User: What surface does this nanobody cover on its target, a DUF4177 domain-containing protein from Geodermatophilaceae?

Target: MPAPARAPGLGGLGWATGYRLGVPTWEYASVITANDAESQRAGVSVKLPGGQSERQQGDTSSVLNRLGSEGWELVSYHSSGAGTWGFEQFWLKRQSGS

Starting nanobody: DVQLVESGGGLVHPGGSLRLSCAASGRTLDDYIVGWFRQAPGKDREFVAAILWSWGFTYYADSVQGRFTISRDNDKNSVYLQMNSLKPEDTAVYYCAATDIWDYPGLGRNPSYWGRGTQVTVSS

A model of the two together, with the target as the first chain:
Amino acid sequence: MPAPARAPGLGGLGWATGYRLGVPTWEYASVITANDAESQRAGVSVKLPGGQSERQQGDTSSVLNRLGSEGWELVSYHSSGAGTWGFEQFWLKRQSGS
Amino acid sequence: DVQLVESGGGLVHPGGSLRLSCAASGRTLDDYIVGWFRQAPGKDREFVAAILWSWGFTYYADSVQGRFTISRDNDKNSVYLQMNSLKPEDTAVYYCAATDIWDYPGLGRNPSYWGRGTQVTVSS
């Protein structure tokens, strides 16, 4: 029977929870990278929900992969600068209530 | 939150040098990019140089590359702009400015904190 228009008895905890929410909620993180072309050094800064931030030398891929393993999905990227600046910013999301 | 106080401006002949200073107070600059903008009479304010505090990375406008050097002193919470080979075109009010890197998308050309400026005049 394919018609689930009304699911009165199917409302186990999983169904009721999904039915009641209707719309997922999200939390966001950001990653900023900076590069110094002269020295070839790179810096990566991460800001998580709740105002936590961290810095690490180098490897943007490593940071993004770590965030991915923690459930973060990349949702936007932009680069910006005034004159000679080389900054990149990534925004990531994951579903709240993980 | 961050207070910025510039000093070191003045009158100098073409080819001369000046060193600008900017003392910051109010909070640590670990998440900040700090630098210099300038505005000549009748012109838009333009980027000159900046230093990303935590990494020490430096950035320059093309017009000053090779002539100006930005640096920082962590102990004095200060930023410096050494200006060499000055030209009449460098005449402007120089402003120290700072922005939290996490405000970057909303402040690409408008840093959150500004000093009052110091006049630099390059004239014969």

Expert: It covers mostly β-strands, including the target's exposed hydrophobic Ile32, Trp85 and Phe87, with Arg55 on a loop. Numbering is sequential along each chain, not by an antibody scheme. All structures here, and all verdicts on binding, are computed rather than measured.

User: What do the binder edits F57P and I101T do?

Expert: They are expected to reduce affinity sharply. Originally, Phe57 in CDR2 rests against target Ala34–Asp36 and Arg41–Gly43, and Ile101 in CDR3 against Ile32. The variant has no reliable pose, and either edit could be responsible.

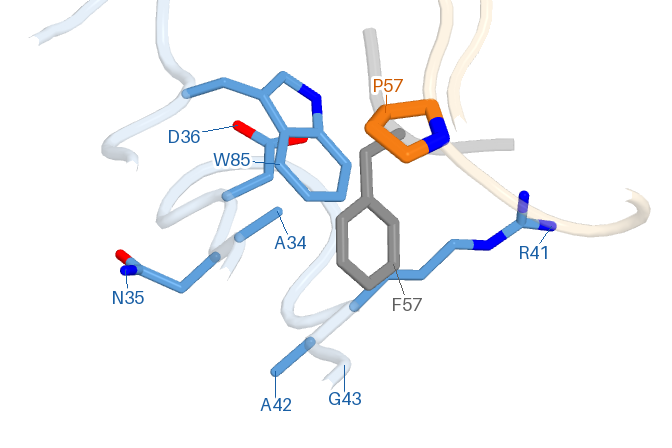
F57P beside target Ala34–Asp36 and Arg41–Gly43, with the old side chain gray, the new one orange and target residues blue. These views use one predicted model apiece and draw its polar contacts as dashes; the text counts only contacts that most of the models share.

User: And L52Y with Y59L, both in CDR2?

Expert: This variant is inferior by the score. The new side chains still meet target Phe87 and Trp85, respectively, but leucine cannot make Tyr59's hydrogen bond to the target's Asn35 backbone, and binder Ser54 leaves Arg55. The two edits' effects cannot be separated.

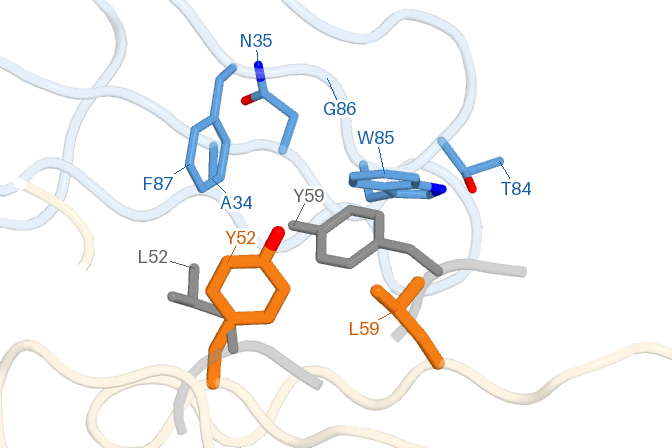
Y59L and L52Y near target Asn35, Trp85 and Phe87.

User: What about D30T in CDR1?

Expert: Predicted affinity is essentially unchanged. Asp30's backbone hydrogen bond to target Arg55 disappears, and threonine finds no lasting partner. Binder Trp55 gains a hydrogen bond to Ser45, which may compensate.

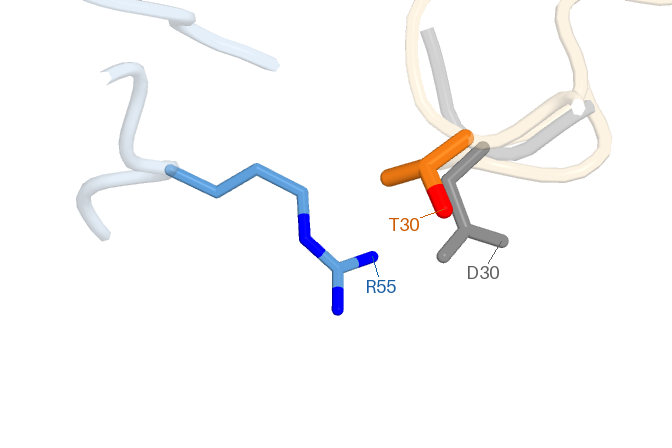
D30T beside target Arg55.

User: How do F57H, I101T and W102K fare together?

Expert: They are far inferior by the score, with no dependable pose. Besides Phe57 and Ile101, they replace CDR3's Trp102, which lies across target Ser30–Ile32 and Ser45–Lys47. Three hydrophobic side chains become more polar at once, so none can be singled out.

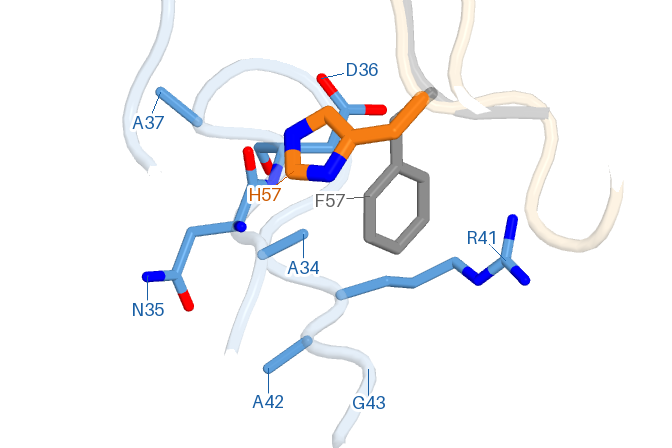
F57H, laid onto the earlier pose, near target Ala34–Ala37 and Arg41–Gly43.

User: What does F57N do alone?

Expert: A large drop in affinity is expected, and the placement becomes uncertain. Small, polar asparagine probably cannot replace the broad ring lying over target Ala34, Ala42 and Gly43, whose minimal side chains leave room for a flat partner.

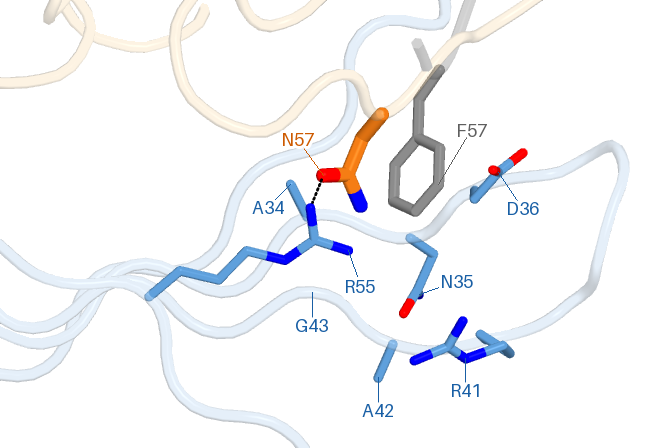
F57N near target Ala34–Asp36 and Arg41–Gly43.

User: And L52V, F57A and Y104S?

Expert: The combination is expected to reduce affinity. Val52 still touches target Phe87, but Ala57 loses the ring's contacts, and Ser104 in CDR3 loses tyrosine's hydrogen bond to Ser80 and its packing on Phe87. Binder Trp55 picks up target Ile32, Ala34 and Ser45, perhaps explaining why a pose survives.

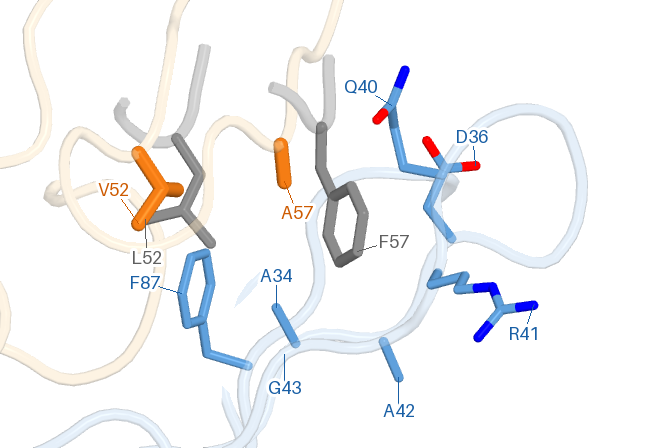
F57A and L52V near target Ala34, Arg41–Gly43 and Phe87.

User: What happens with W55N in CDR2?

Expert: By the score, it is inferior. Trp55 lies against target Gly43, Val44, Arg55 and Gln56. Asparagine instead hydrogen-bonds to Ser45 and, through backbone, to Arg55, while the binder shifts and its Phe57 leaves Asn35 and Asp36. The new polar contacts apparently do not repay the lost aromatic surface.

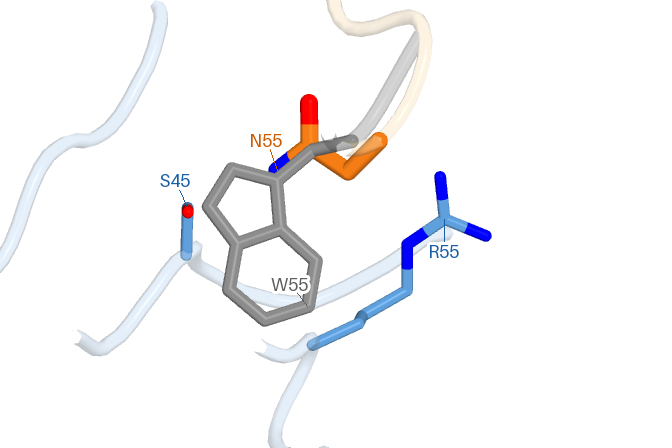
W55N near target Ser45 and Arg55, with the old binder laid onto the new pose.

User: How about W55F with W102F?

Expert: The score is about level. In a shifted pose, Phe55 retains target Gly43, Val44 and Arg55 and adds Ile32, Ala34 and Ser45. Phe102 keeps Ile32 but otherwise moves to His78, Ser80 and Phe87–Gln89. Binder Tyr59 loses its hydrogen bond and Ile101 its packing, so gains and losses may cancel.

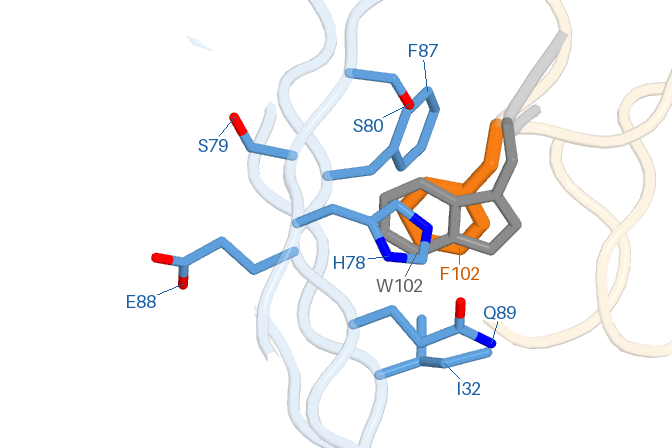
W102F near target Ile32, His78, Ser80 and Phe87–Gln89, with the old binder laid onto the new pose.

User: What of D31F, F57H and Y104P?

Expert: These are expected to reduce affinity greatly, and no convincing pose emerges. They remove the salt bridge from CDR1's Asp31 to target Arg55, along with the Phe57 and Tyr104 side chains. Any of those losses could contribute.

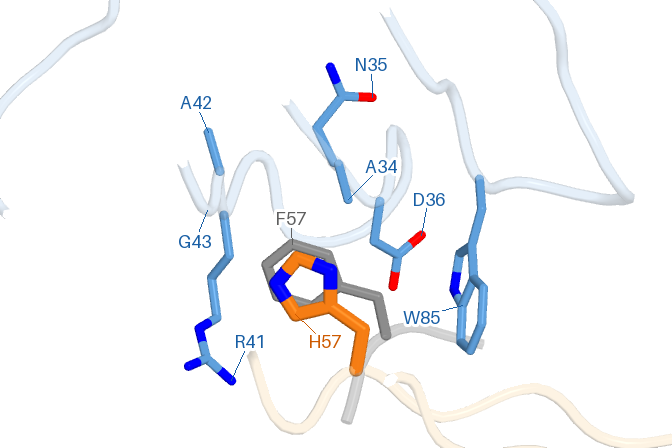
F57H near target Ala34–Asp36, Arg41–Gly43 and Trp85.

User: And I33R, F57L and Y104W?

Expert: The variant is much inferior by the score and cannot be placed reliably. Ile33 in CDR1 sits against target Trp85 and Phe87, where arginine's charge may be hard to bury. Leucine also lacks Phe57's flat face, and tryptophan lacks Tyr104's hydroxyl, so the cause is unresolved.

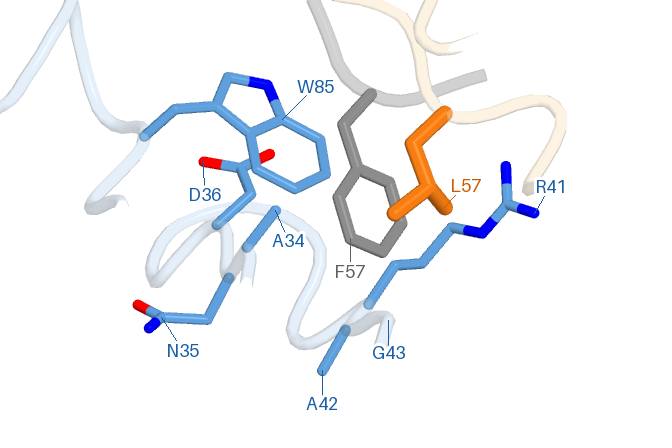
F57L near target Ala34–Asp36, Arg41–Gly43 and Trp85.

User: What does F57Y do?

Expert: It is expected to preserve affinity. Tyrosine keeps the ring's contacts except target Arg41 and adds a hydrogen bond to target Gln57. This suggests that the six-membered aromatic ring is what matters, with the hydroxyl bringing no net gain.

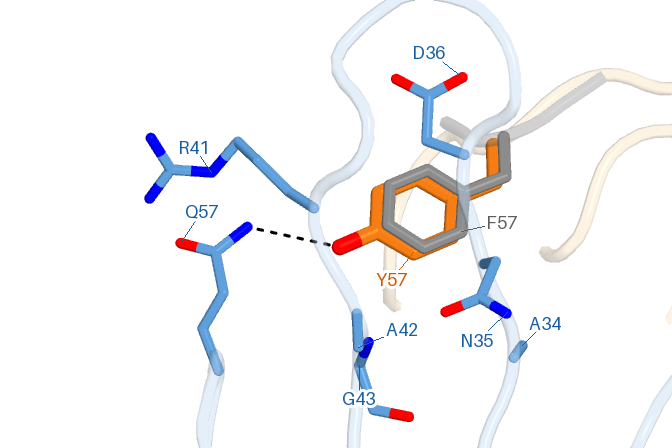
F57Y near target Ala34–Asp36, Gly43 and Gln57.

User: And F57E?

Expert: Predicted affinity falls steeply, leaving no trustworthy pose. Glutamate removes the ring and would put a negative charge near target Asp36, both plausible costs despite the nearby Arg41.

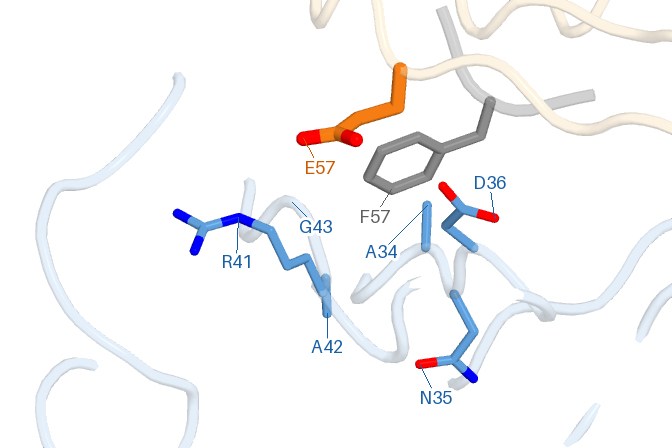
F57E near target Ala34–Asp36 and Arg41–Gly43.

User: What if I33L and S54A accompany F57E?

Expert: That too is far inferior by the score, without a credible pose. The added edits alter the binder's contacts with target Trp85 and Phe87 (Ile33) and Arg55 (CDR2's Ser54). Since F57E does comparable damage alone, this says little about them.

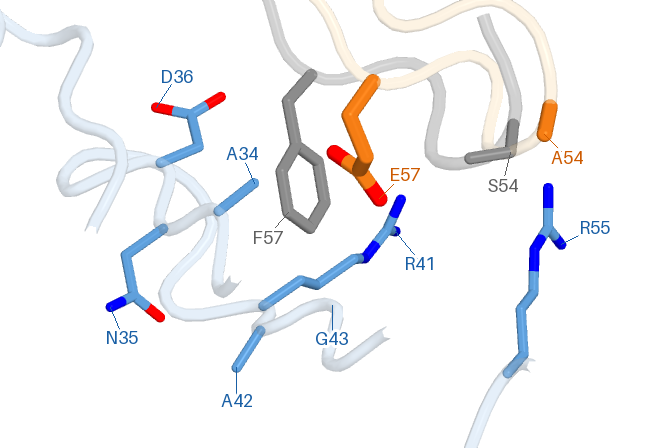
F57E and S54A near target Asp36, Arg41–Gly43 and Arg55.

User: How does W102K fare alone?

Expert: Little change in affinity is expected. Lysine exchanges tryptophan's broad footprint for target Gln89 alone. The binder shifts, its Asp31 forming a salt bridge with Lys47 and its Leu52 reaching Trp85, which may offset the loss. No variant so far displaces the starting design as the current lead.

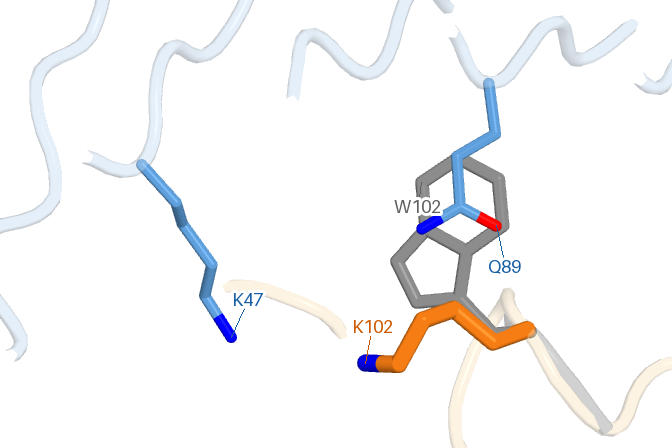
W102K near target Lys47 and Gln89, with the old binder laid onto the new pose.

User: What about W55F with P111L?

Expert: This pair is expected to enhance affinity and becomes the current lead. Phe55 keeps target Gly43, Val44 and Arg55, trading Gln56 for Ala34. The pose shifts so that binder Leu52 and Phe57 reach Trp85, while Tyr59 meets Gly83 and gives up its hydrogen bond. Position 111 in CDR3 has no stable target contact before or after. The added packing may explain the gain, but neither edit is tested alone.

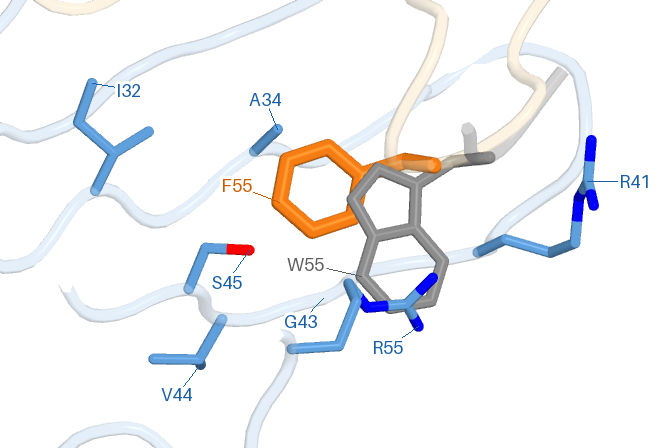
W55F near target Ala34, Gly43, Val44 and Arg55.

User: On that lead, what do L52I, I101L and G108F do?

Expert: They are superior by the score, and all three carry forward. Ile52 keeps target Trp85 and Phe87, while Leu101 adds Phe87 to the existing Ile32 contact. Phe108 in CDR3 just grazes Ala82, which glycine does not reach, and binder Phe55 gains Ser45. Fuller coverage of the hydrophobic patch is a plausible reason, though the credit belongs to the set.

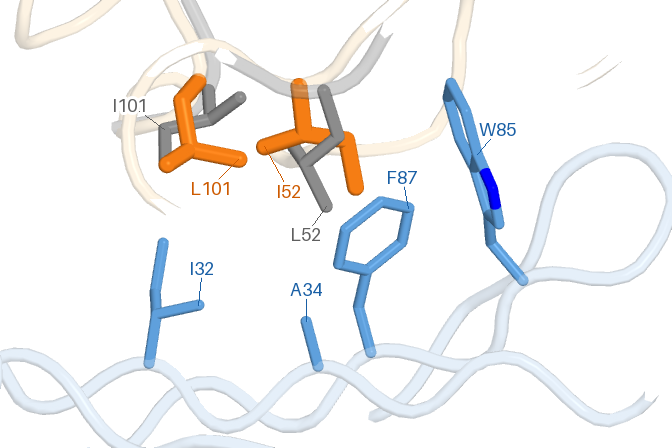
L52I and I101L near target Ile32, Trp85 and Phe87.

User: And adding S54V?

Expert: Affinity is expected to rise, so this joins the current lead. Ser54 makes a backbone hydrogen bond to target Arg55 in the preceding design, whereas valine only brushes Ser45 and Arg55. Binder Thr58 also loses a backbone hydrogen bond to Trp85. These contacts do not explain the gain.

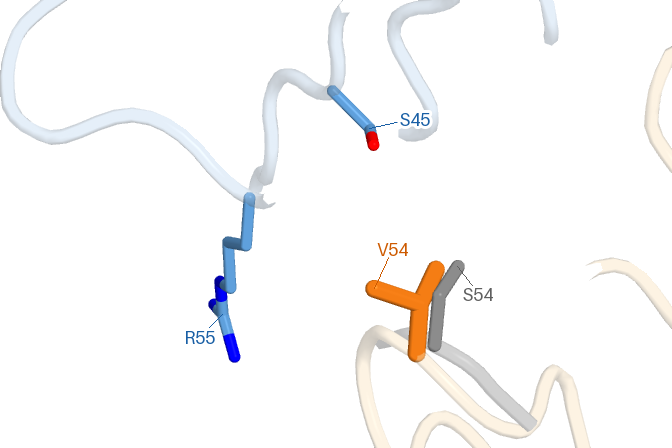
S54V near target Ser45 and Arg55.

User: What does L101F do?

Expert: It is far inferior to the current lead by the score. Phenylalanine touches target Ile32 and Phe87 just as leucine does, but binder Pro105 loses Ile32. The larger, rigid ring may crowd its neighbors, although the contacts only partly account for so large a drop.

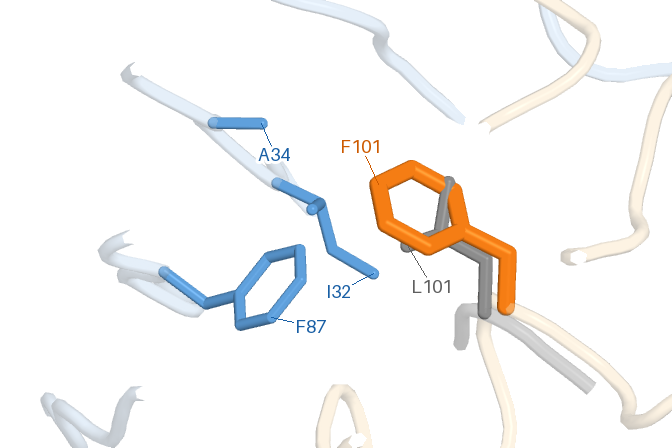
L101F near target Ile32, Ala34 and Phe87.

User: And L101N?

Expert: It is expected to reduce affinity. Asparagine holds neither target Ile32 nor Phe87. Despite some new contacts elsewhere, binder Trp102 loses Ser30 and Val31, and Phe57 loses Asp36. Although close to leucine in size, asparagine is probably too polar for this spot.

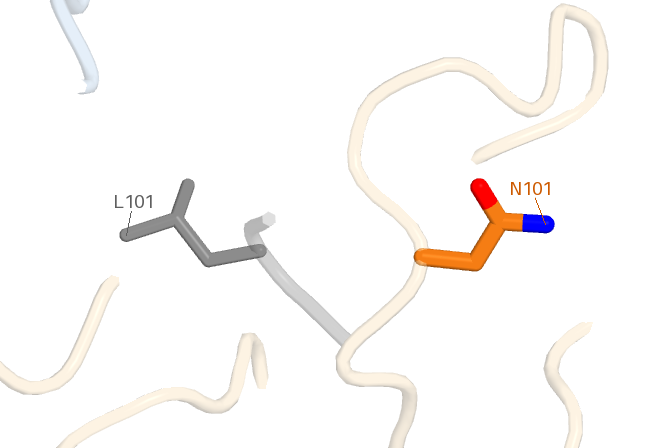
L101N, with the old binder laid onto the new pose and no target residue close enough to draw.

User: Which design is best overall?

Expert: The one carrying L52I, S54V, W55F, I101L, G108F and P111L. It is far superior to the start by the score, and its interface is predicted with confidence.

Final nanobody: DVQLVESGGGLVHPGGSLRLSCAASGRTLDDYIVGWFRQAPGKDREFVAAIIWVFGFTYYADSVQGRFTISRDNDKNSVYLQMNSLKPEDTAVYYCAATDLWDYPGLFRNLSYWGRGTQVTVSS

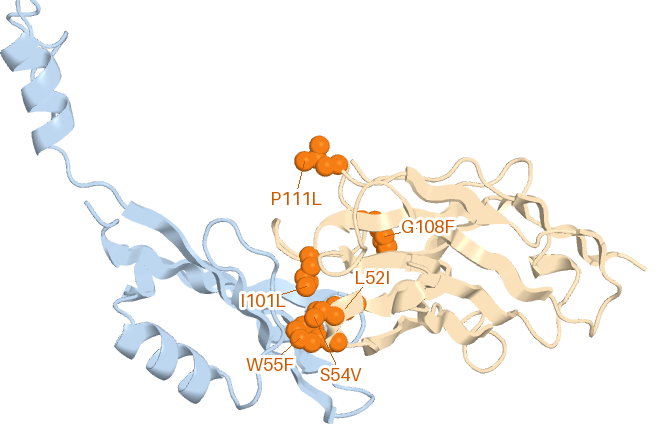
The final complex, with the target pale blue, the binder pale orange and side chains that differ from the start as orange spheres.

User: So what does this target want from a binder?

Expert: The predictions favor hydrophobic coverage of the target's Ile32, Trp85 and Phe87. Binder Ile33, Ile52, Leu101 and Pro105 supply it, with Ala50 and Tyr59 also against Trp85. Position 101 suits a medium aliphatic side chain such as leucine, rather than bulky phenylalanine or polar asparagine.

Position 57 needs phenylalanine or tyrosine against the target's Ala34–Asp36 stretch and Ala42, as every variant with anything else there fares worse. Position 55 favors an aromatic ring over target Gly43 and Val44, and valine outperforms serine at 54 for unclear reasons.

Binder Asp31 ends up in a salt bridge with target Lys47. Positions 30 and 102 tolerate the edits tried, despite Trp102's wide footprint. Above all, the predictions argue against trading the rings at 55 and 57 for small polar side chains, or placing a negative charge at 57.